Biochemist: How does the starting minibinder sit on its target, the dynein light chain roadblock?

Target: MAEVEETLKRIQAHRGVVATIVVNAEGIPIRTTLDNSTTVQYAGLLHQLTMKARSTVRDIDPQNDLTFLRIRSKKHEIMVAPDKEYLLIVIQNPCE

Starting design: GEEEEDEDEEEENRALLRILKRAIKVVKKALEEAEQAGDEEEVREARRELRIFEIMYDDIAAQ

Here is the predicted structure of the unmutated complex.
């Protein structure tokens, strides 16, 4: 019975997840759940946006760093977890 | 299997686990702050985000 509950938790999380992409510091995708052409398009756009967000946070307060970026739209929520060397990008369906 | 190909995947997996551990810490802090503020929408979102990251962490760590 505990195995069923663990399986349901995994299904629920994956049901909401549209895409997972990992991008290196140069903007090159190294892991993805999408086809190649879509991955390259999304990685490029989100890498550029995230770099601007990091710059903006540092320009407002040089002692601060971007730790998490959340973008909510009509159809999706995009979560970006930045690191020194990589970006983790998760796109999910929004839920009220 | 093959010796050298596995080293690149292990390095990437280590990096992913590091990123996920950091993301989990950030989202847990956001959840705590949202609970104290009574921000029900943010509590719901942070819990969903935390669950996603924790499942991803467990999947990669099991490799």
């Amino acid at each position: 019975m505990a195995e069923v509950e663990e399986t349901l938790k995994r299904i629920q999380a994956h049901r909401g997840v549209v895409a997972t992409i990992v991008v290196n510091a140069e903007g090159i995708p190294i892991r993805t759940t999408l086809d190649n052409s879509t991955t390259v398009q999304y990685a490029g756009l989100l890498h550029q946006l995230t770099m601007k967000a990091r710059s903006t946070v540092r320009d407002i307060d040089p002692q601060n760093d971007l730790t998490f970026l959340r973008i909510r739209s009509k159809k999706h929520e995009i979560m970006v977890a930045p690191d020194k060397e990589y970006l983790l990008i998760v796109i999910q369906n929004p839920c009220e | 299997g093959e010796e050298e190909e596995d080293e690149d995947e292990e390095e990437e997996n280590r990096a992913l686990l590091r990123i996920l551990k950091r993301a989990i810490k950030v989202v847990k802090k956001a959840l705590e702050e949202a609970e104290q503020a009574g921000d029900e929408e943010e509590v719901r979102e942070a819990r969903r985000e935390l669950r996603i990251f924790e499942i991803m962490y467990d999947d990669i760590a099991a490799q």

Structural biologist: Two helices lie across the target's sheet. Helix 1 runs from target Ile30 and Tyr86 to Phe68, while helix 2 passes target Arg70, Glu77 and Met79 and reaches the target's first helix. All structures and outcomes here are computed, not measured.

Biochemist: The first round is Val27Tyr, at a helix 1 valine resting against target Phe68. True or false: binding weakens.

Structural biologist: True, it is predicted to bind less well. No reliable pose emerges, perhaps because tyrosine is too bulky here. The starting design remains the incumbent, our best so far.

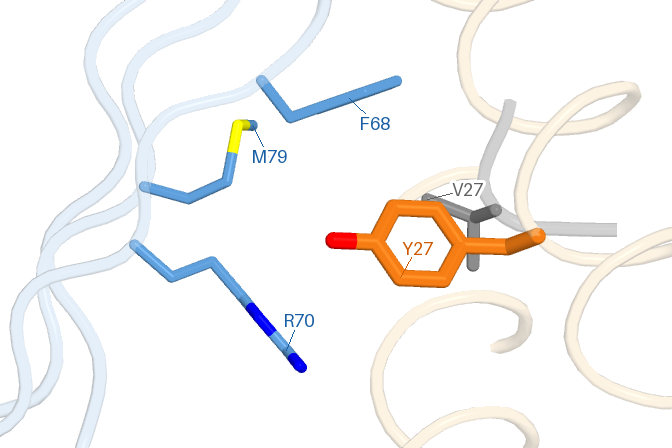
Val27Tyr near target Phe68, Arg70 and Met79, with the old side chain gray, the new one orange and target residues blue. Each close-up shows one of several predicted models, with close polar atoms joined by dashes; a bond that most other predictions lack is treated as absent in the text.

Biochemist: Next is Ala30Leu/Glu45Arg/Glu49Gln. Ala30 has no steady contact, both glutamates lie near target Glu77, and Glu49 also meets target Arg70 and Met79. Summarise the consequence.

Structural biologist: Enhanced predicted binding, making this the incumbent. Leu30 reaches target Phe68. Arg45 forms a salt bridge with target Glu77, despite nearby Arg70 and Arg72. Gln49 hydrogen-bonds to target Arg70, Glu77 and Gln92 and still touches Met79. Relieving repulsion between acids plausibly helps, but no single substitution can take the credit.

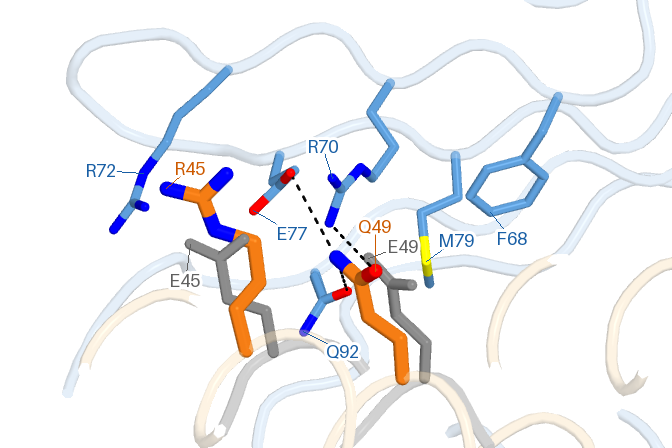
Glu45Arg/Glu49Gln among target Arg70, Arg72, Glu77, Met79 and Gln92.

Biochemist: Can I order Ala15Ser/Glu41Asp/Arg45Glu without losing binding? Ala15 touches target Tyr86, while Glu41 and Arg45 pair with target Arg72 and Glu77, respectively.

Structural biologist: No, predicted binding drops sharply, with no dependable pose. Returning an acid beside target Glu77 may restore the repulsion, though the other substitutions could contribute.

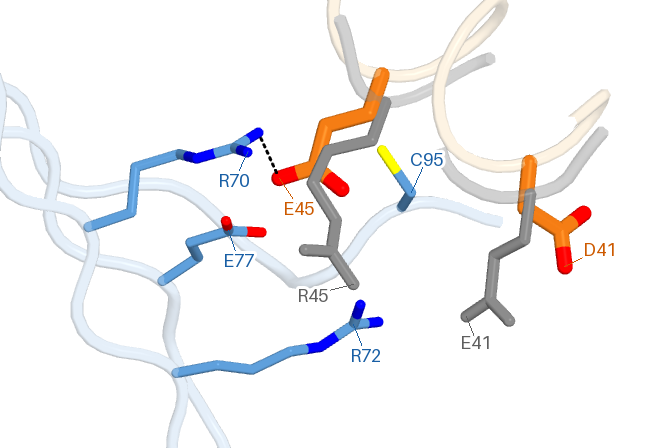
Glu41Asp/Arg45Glu beside target Arg70, Arg72 and Glu77.

Biochemist: Arg22Lys/Ile55Ala/Ile60Leu changes the partners of target Asp83, of Ile11 and His14, and of Thr7, in that order. True or false: binding suffers.

Structural biologist: False; it is predicted to bind about as well, and the incumbent stays. Lys22 keeps the salt bridge, Ala55 touches target Arg15, and Leu60 has no steady partner. Either positive side chain seems to suit Asp83.

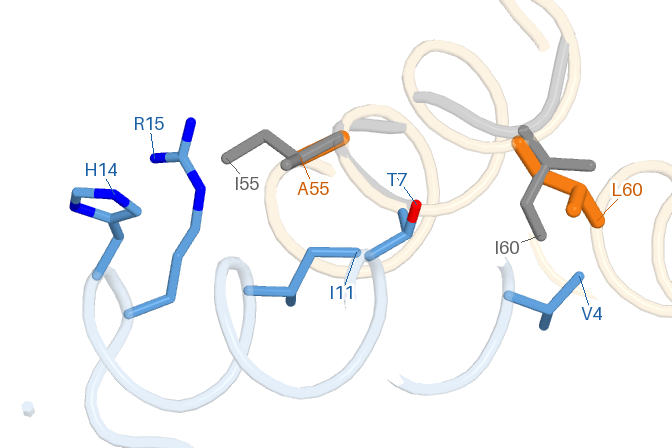
Ile55Ala/Ile60Leu with target Thr7, Ile11, His14 and Arg15.

Biochemist: Summarise Arg48Glu/Phe53His/Asp59Gly. Arg48 hydrogen-bonds to the target backbone at Asn93, Phe53 nestles among target Phe68, Met79 and Leu88, and Asp59 meets target Thr7 and Arg10.

Structural biologist: Greatly reduced binding is predicted, and placement becomes uncertain. Histidine may be too polar for that patch, and glycine gives up a salt bridge and could loosen the helix. Neither effect can be separated from the charge reversal.

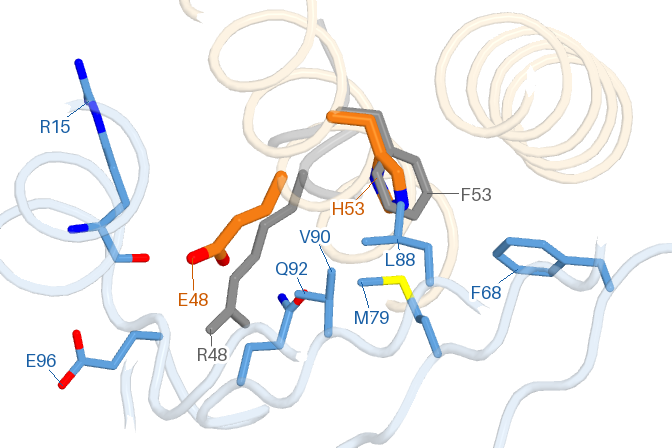
Arg48Glu/Phe53His with target Phe68, Met79, Leu88 and Glu96.

Biochemist: Is Glu41Asn safe to order? That helix 2 glutamate pairs with target Arg72.

Structural biologist: No, binding is expected to drop. Asn41 has no steady partner, and the links from binder Arg45 to target Glu77 and binder Gln49 to target Gln92 disappear. Those indirect losses may matter more than the Arg72 bridge.

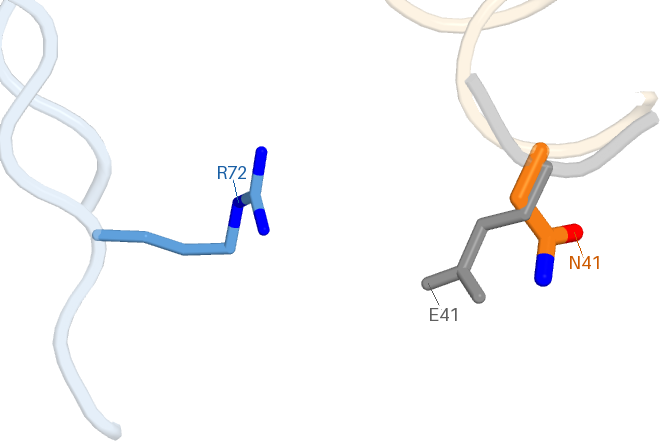
Glu41Asn beside target Arg72.

Biochemist: Arg45Leu/Arg48Tyr/Gln63Arg alters residues touching target Glu77 and Arg72, the Asn93 backbone, and Glu3, respectively. True or false: it falls behind the incumbent.

Structural biologist: True, predicted binding is far weaker. Leu45 touches target Glu77 but cannot pair with its charge, a plausible cost, though not isolated here. Tyr48 meets target Gln92 and the Arg15 backbone, and Arg63 stays against target Glu3.

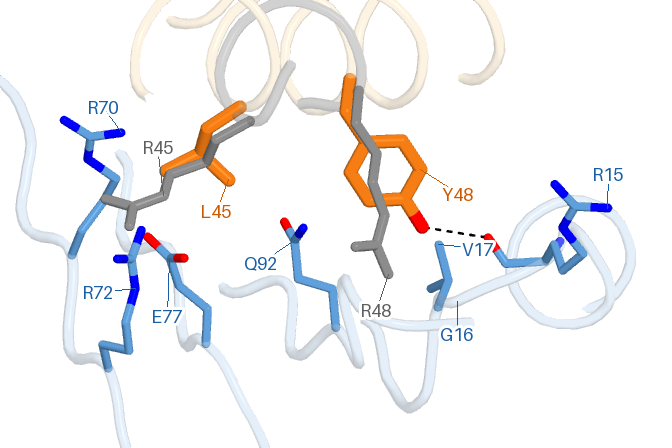
Arg45Leu/Arg48Tyr with target Arg15, Arg72, Glu77 and Gln92.

Biochemist: What is the consequence of Ile55Ala alone, where helix 2 leans on target Ile11 and His14?

Structural biologist: Essentially unaltered predicted binding, so the incumbent stands. Alanine touches target Arg15 instead, suggesting that a large side chain is unnecessary here.

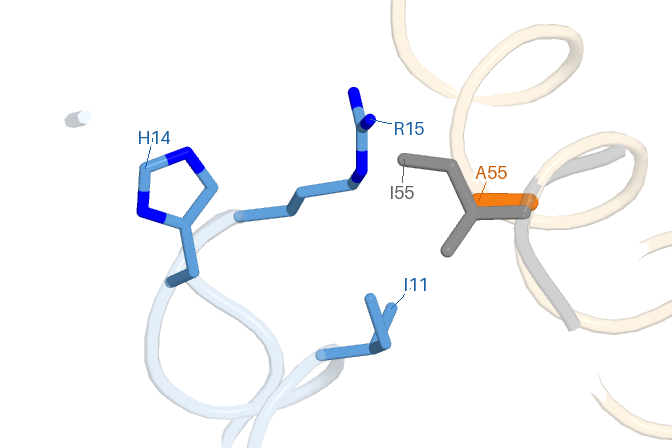
Ile55Ala near target Ile11, His14 and Arg15.

Biochemist: Can I order Arg48Val/Ile55Ala/Ile60Ala without worry? The originals contact the target's Asn93 backbone, Ile11 and His14, and Thr7.

Structural biologist: Yes, predicted binding holds about steady, though the incumbent stays. Val48 only grazes target Gln92, and neither alanine keeps a partner. Binder Ile19 gains target Leu87, while binder Leu16 loses target Val22. The three original side chains appear dispensable.

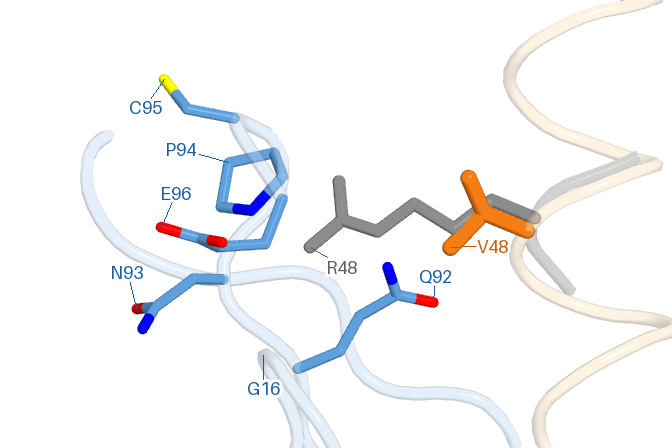
Arg48Val beside target Gln92, Asn93 and Pro94.

Biochemist: Consider Glu12Phe/Ala15Arg/Met56Val. Glu12 meets target Ile30 and Arg31, Ala15 target Tyr86, and Met56 target Ile11 and Leu88. True or false: binding declines.

Structural biologist: True, the predicted decline is large, with no trustworthy pose. Arginine might crowd Tyr86, or valine might fall short of methionine's reach, but the cause is unresolved.

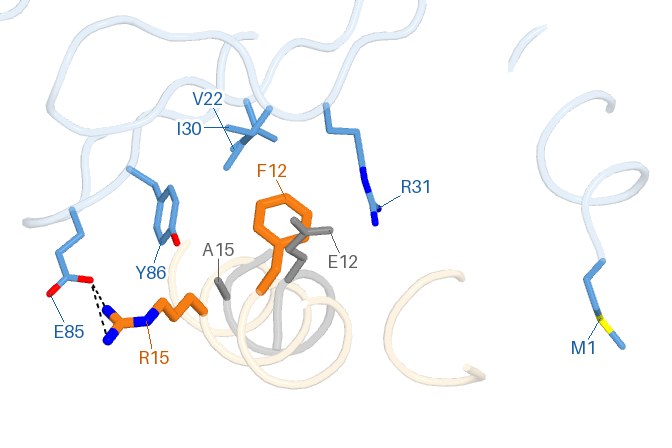
Glu12Phe/Ala15Arg near target Ile30, Arg31 and Tyr86.

Biochemist: Summarise Arg45Tyr, replacing the arginine that lies against target Arg72 and pairs with Glu77.

Structural biologist: Much weaker predicted binding, without a settled pose. This lone substitution suggests that the site needs a flexible, positive partner for Glu77, which a neutral ring cannot supply.

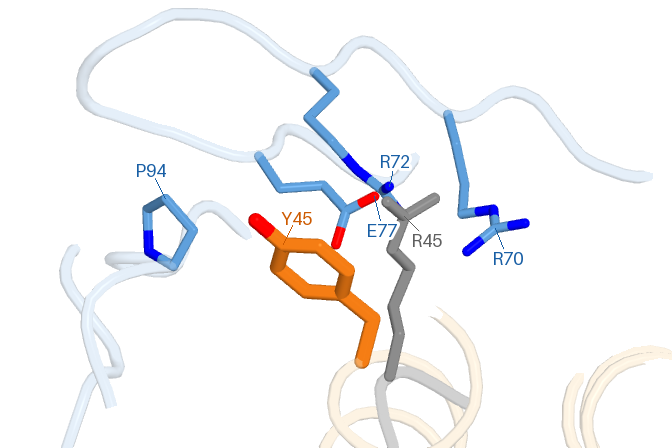
Arg45Tyr among target Arg70, Arg72 and Glu77.

Biochemist: Could I safely order Glu12Trp/Phe53Trp/Ile55Leu? Glu12 touches target Ile30 and Arg31; Phe53, target Phe68, Met79 and Leu88; and Ile55, target Ile11 and His14.

Structural biologist: No, expect a steep loss of binding. The binder cannot be placed reliably. Either tryptophan might be too large, although this round cannot assign blame.

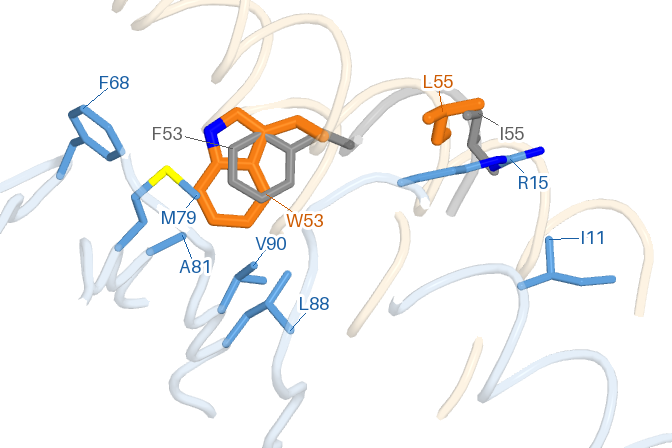
Phe53Trp/Ile55Leu with target Ile11, Phe68, Met79 and Leu88.

Biochemist: Glu42Asp shortens the helix 2 acid paired with target Arg70. True or false: it binds less well.

Structural biologist: True, according to the prediction. Asp42 merely brushes target Arg70 and Arg72. The charge is unchanged, so the salt bridge probably depends on glutamate's extra methylene.

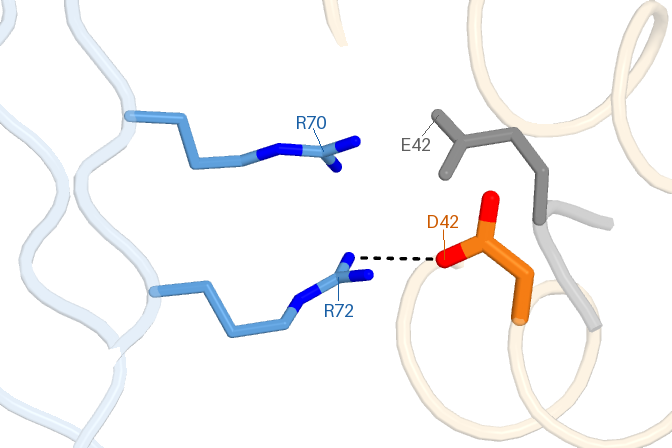
Glu42Asp beside target Arg70 and Arg72.

Biochemist: Sum up Val26Ile, at another helix 1 valine against target Phe68.

Structural biologist: Reduced predicted binding. Ile26 keeps Phe68 and adds target Thr67, so the contacts do not explain the loss.

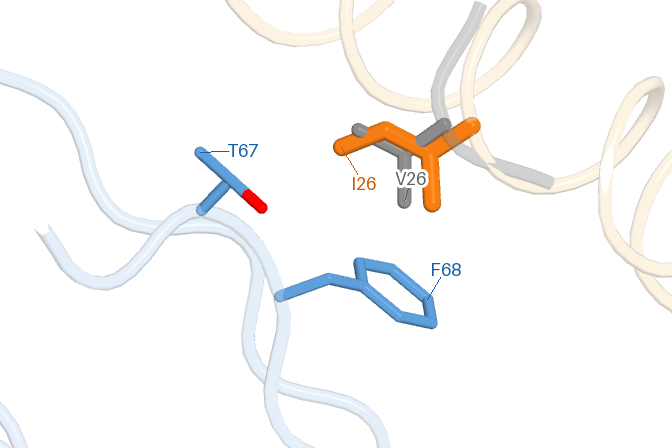
Val26Ile near target Thr67 and Phe68.

Biochemist: Can I order Ile19Tyr and keep binding? This helix 1 isoleucine sits among target Asp83, Tyr86 and Leu88.

Structural biologist: No, modelled binding falls a long way, and no convincing pose remains. The site probably fits a compact aliphatic group better than a long ring with a polar tip.

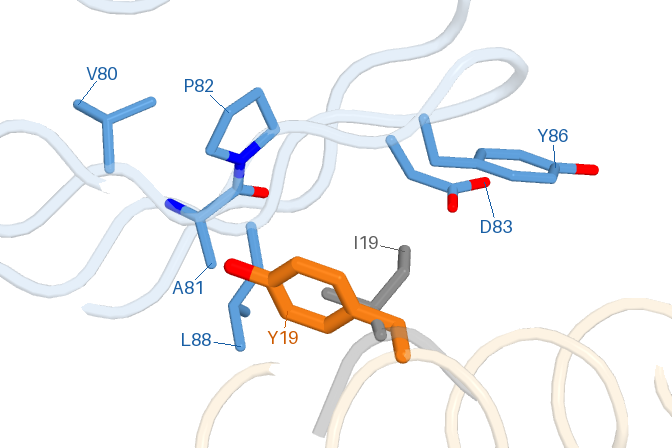
Ile19Tyr laid onto the earlier design's pose, with target Ala81, Asp83, Tyr86 and Leu88.

Biochemist: Glu12Ile replaces the helix 1 acid that touches target Ile30 and pairs with Arg31. True or false: binding weakens.

Structural biologist: False; it is predicted to bind better and becomes the incumbent. Ile12 lies against target Ile30 and Tyr86, while binder Glu9 takes over the Arg31 bridge. Binder Ile19 gains target Ala81, though binder Phe53 loses target Leu88. The likely benefit is added nonpolar packing with Arg31 still paired.

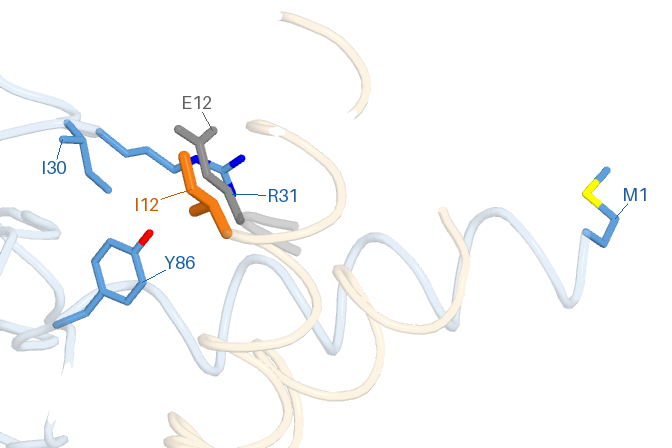
Glu12Ile with target Ile30, Arg31 and Tyr86.

Biochemist: What follows from Phe53Ile, where a helix 2 ring contacts target Phe68 and Met79?

Structural biologist: Weaker computed binding. Ile53 keeps only Met79. Binder Arg45 and Gln49 both lose their bonds to target Glu77, although binder Glu42 and Arg45 pick up target Arg72. The ring may span the nonpolar patch and help position the neighbouring polar groups.

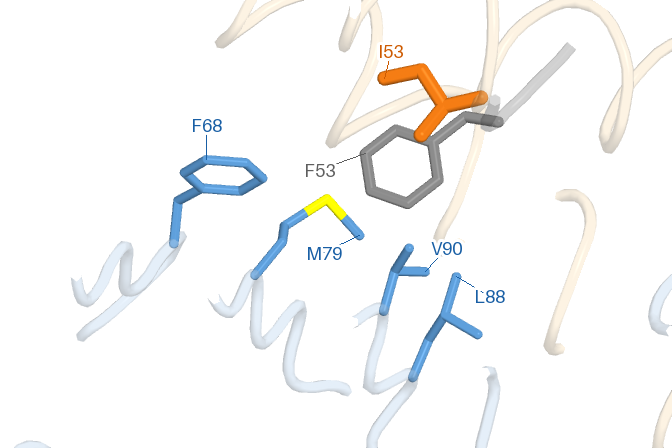
Phe53Ile among target Phe68, Met79, Leu88 and Val90.

Biochemist: Can I order Glu41Tyr without losing binding? The glutamate still pairs with target Arg72.

Structural biologist: Yes, binding is predicted to improve, and this becomes the incumbent. Tyr41 makes no persistent target contact, so the contacts leave the gain unexplained. Since asparagine fares worse here, simply removing the charge seems insufficient.

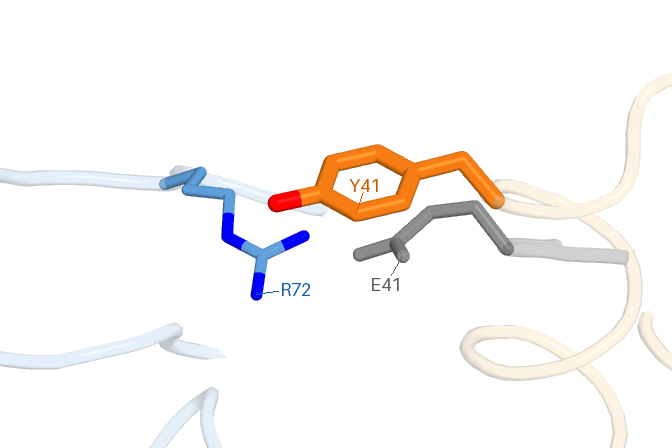
Glu41Tyr beside target Arg72.

Biochemist: In Glu4Asn/Leu30Pro/Ile55Pro, the loop residue Glu4 has no steady partner, Leu30 touches target Phe68, and Ile55 now touches target Ile11 and Arg15. True or false: binding drops.

Structural biologist: True, the predicted drop is large. None of the new residues holds a contact. Binder Gln49 loses its hydrogen bonds to the target and meets its Phe68, while binder Ile12 gains target Arg31. Prolines plausibly distort both helices, though their effects are not separated.

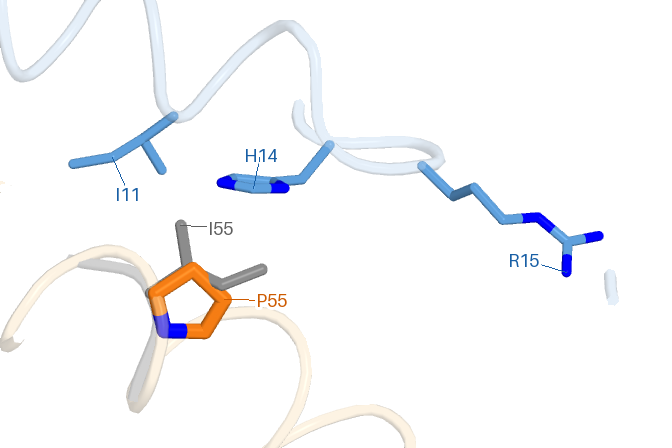
Ile55Pro near target Ile11, His14 and Arg15.

Biochemist: Which design is best overall?

Structural biologist: The one carrying Glu12Ile/Ala30Leu/Glu41Tyr/Glu45Arg/Glu49Gln. It is predicted to bind far better than the start, with a confidently modelled interface.

Final design: GEEEEDEDEEEINRALLRILKRAIKVVKKLLEEAEQAGDEYEVRRARRQLRIFEIMYDDIAAQ

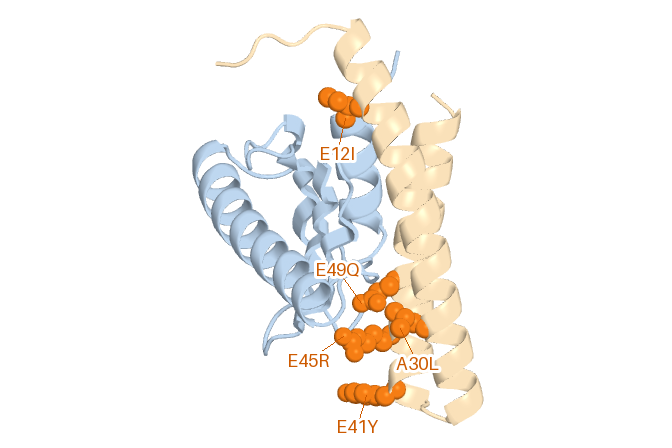
The whole final complex, with the target pale blue, the binder pale orange and side chains that differ from the start as orange spheres.

Biochemist: So what does this target want from a binder?

Structural biologist: The predictions favor nonpolar side chains of well-matched size across its sheet: Ile12 against target Ile30 and Tyr86, Ile19 against target Tyr86 and Leu88, and Phe53 across target Phe68 and Met79. Binder Val26, Val27 and Leu30 also gather around Phe68.

Beside that patch, they favor a long acid at binder position 42 for target Arg70, arginine at 45 for target Glu77, and a neutral hydrogen-bonding glutamine at 49, although Gln49 and Leu30 are never tested alone. Tyrosine is preferred at 41 for unclear reasons, and binder positions 48, 55 and 60 tolerate smaller residues.

They argue against enlarging binder positions 19, 26 or 27, shortening Glu42, replacing Phe53, removing the positive charge at 45 and, probably, putting proline in either helix.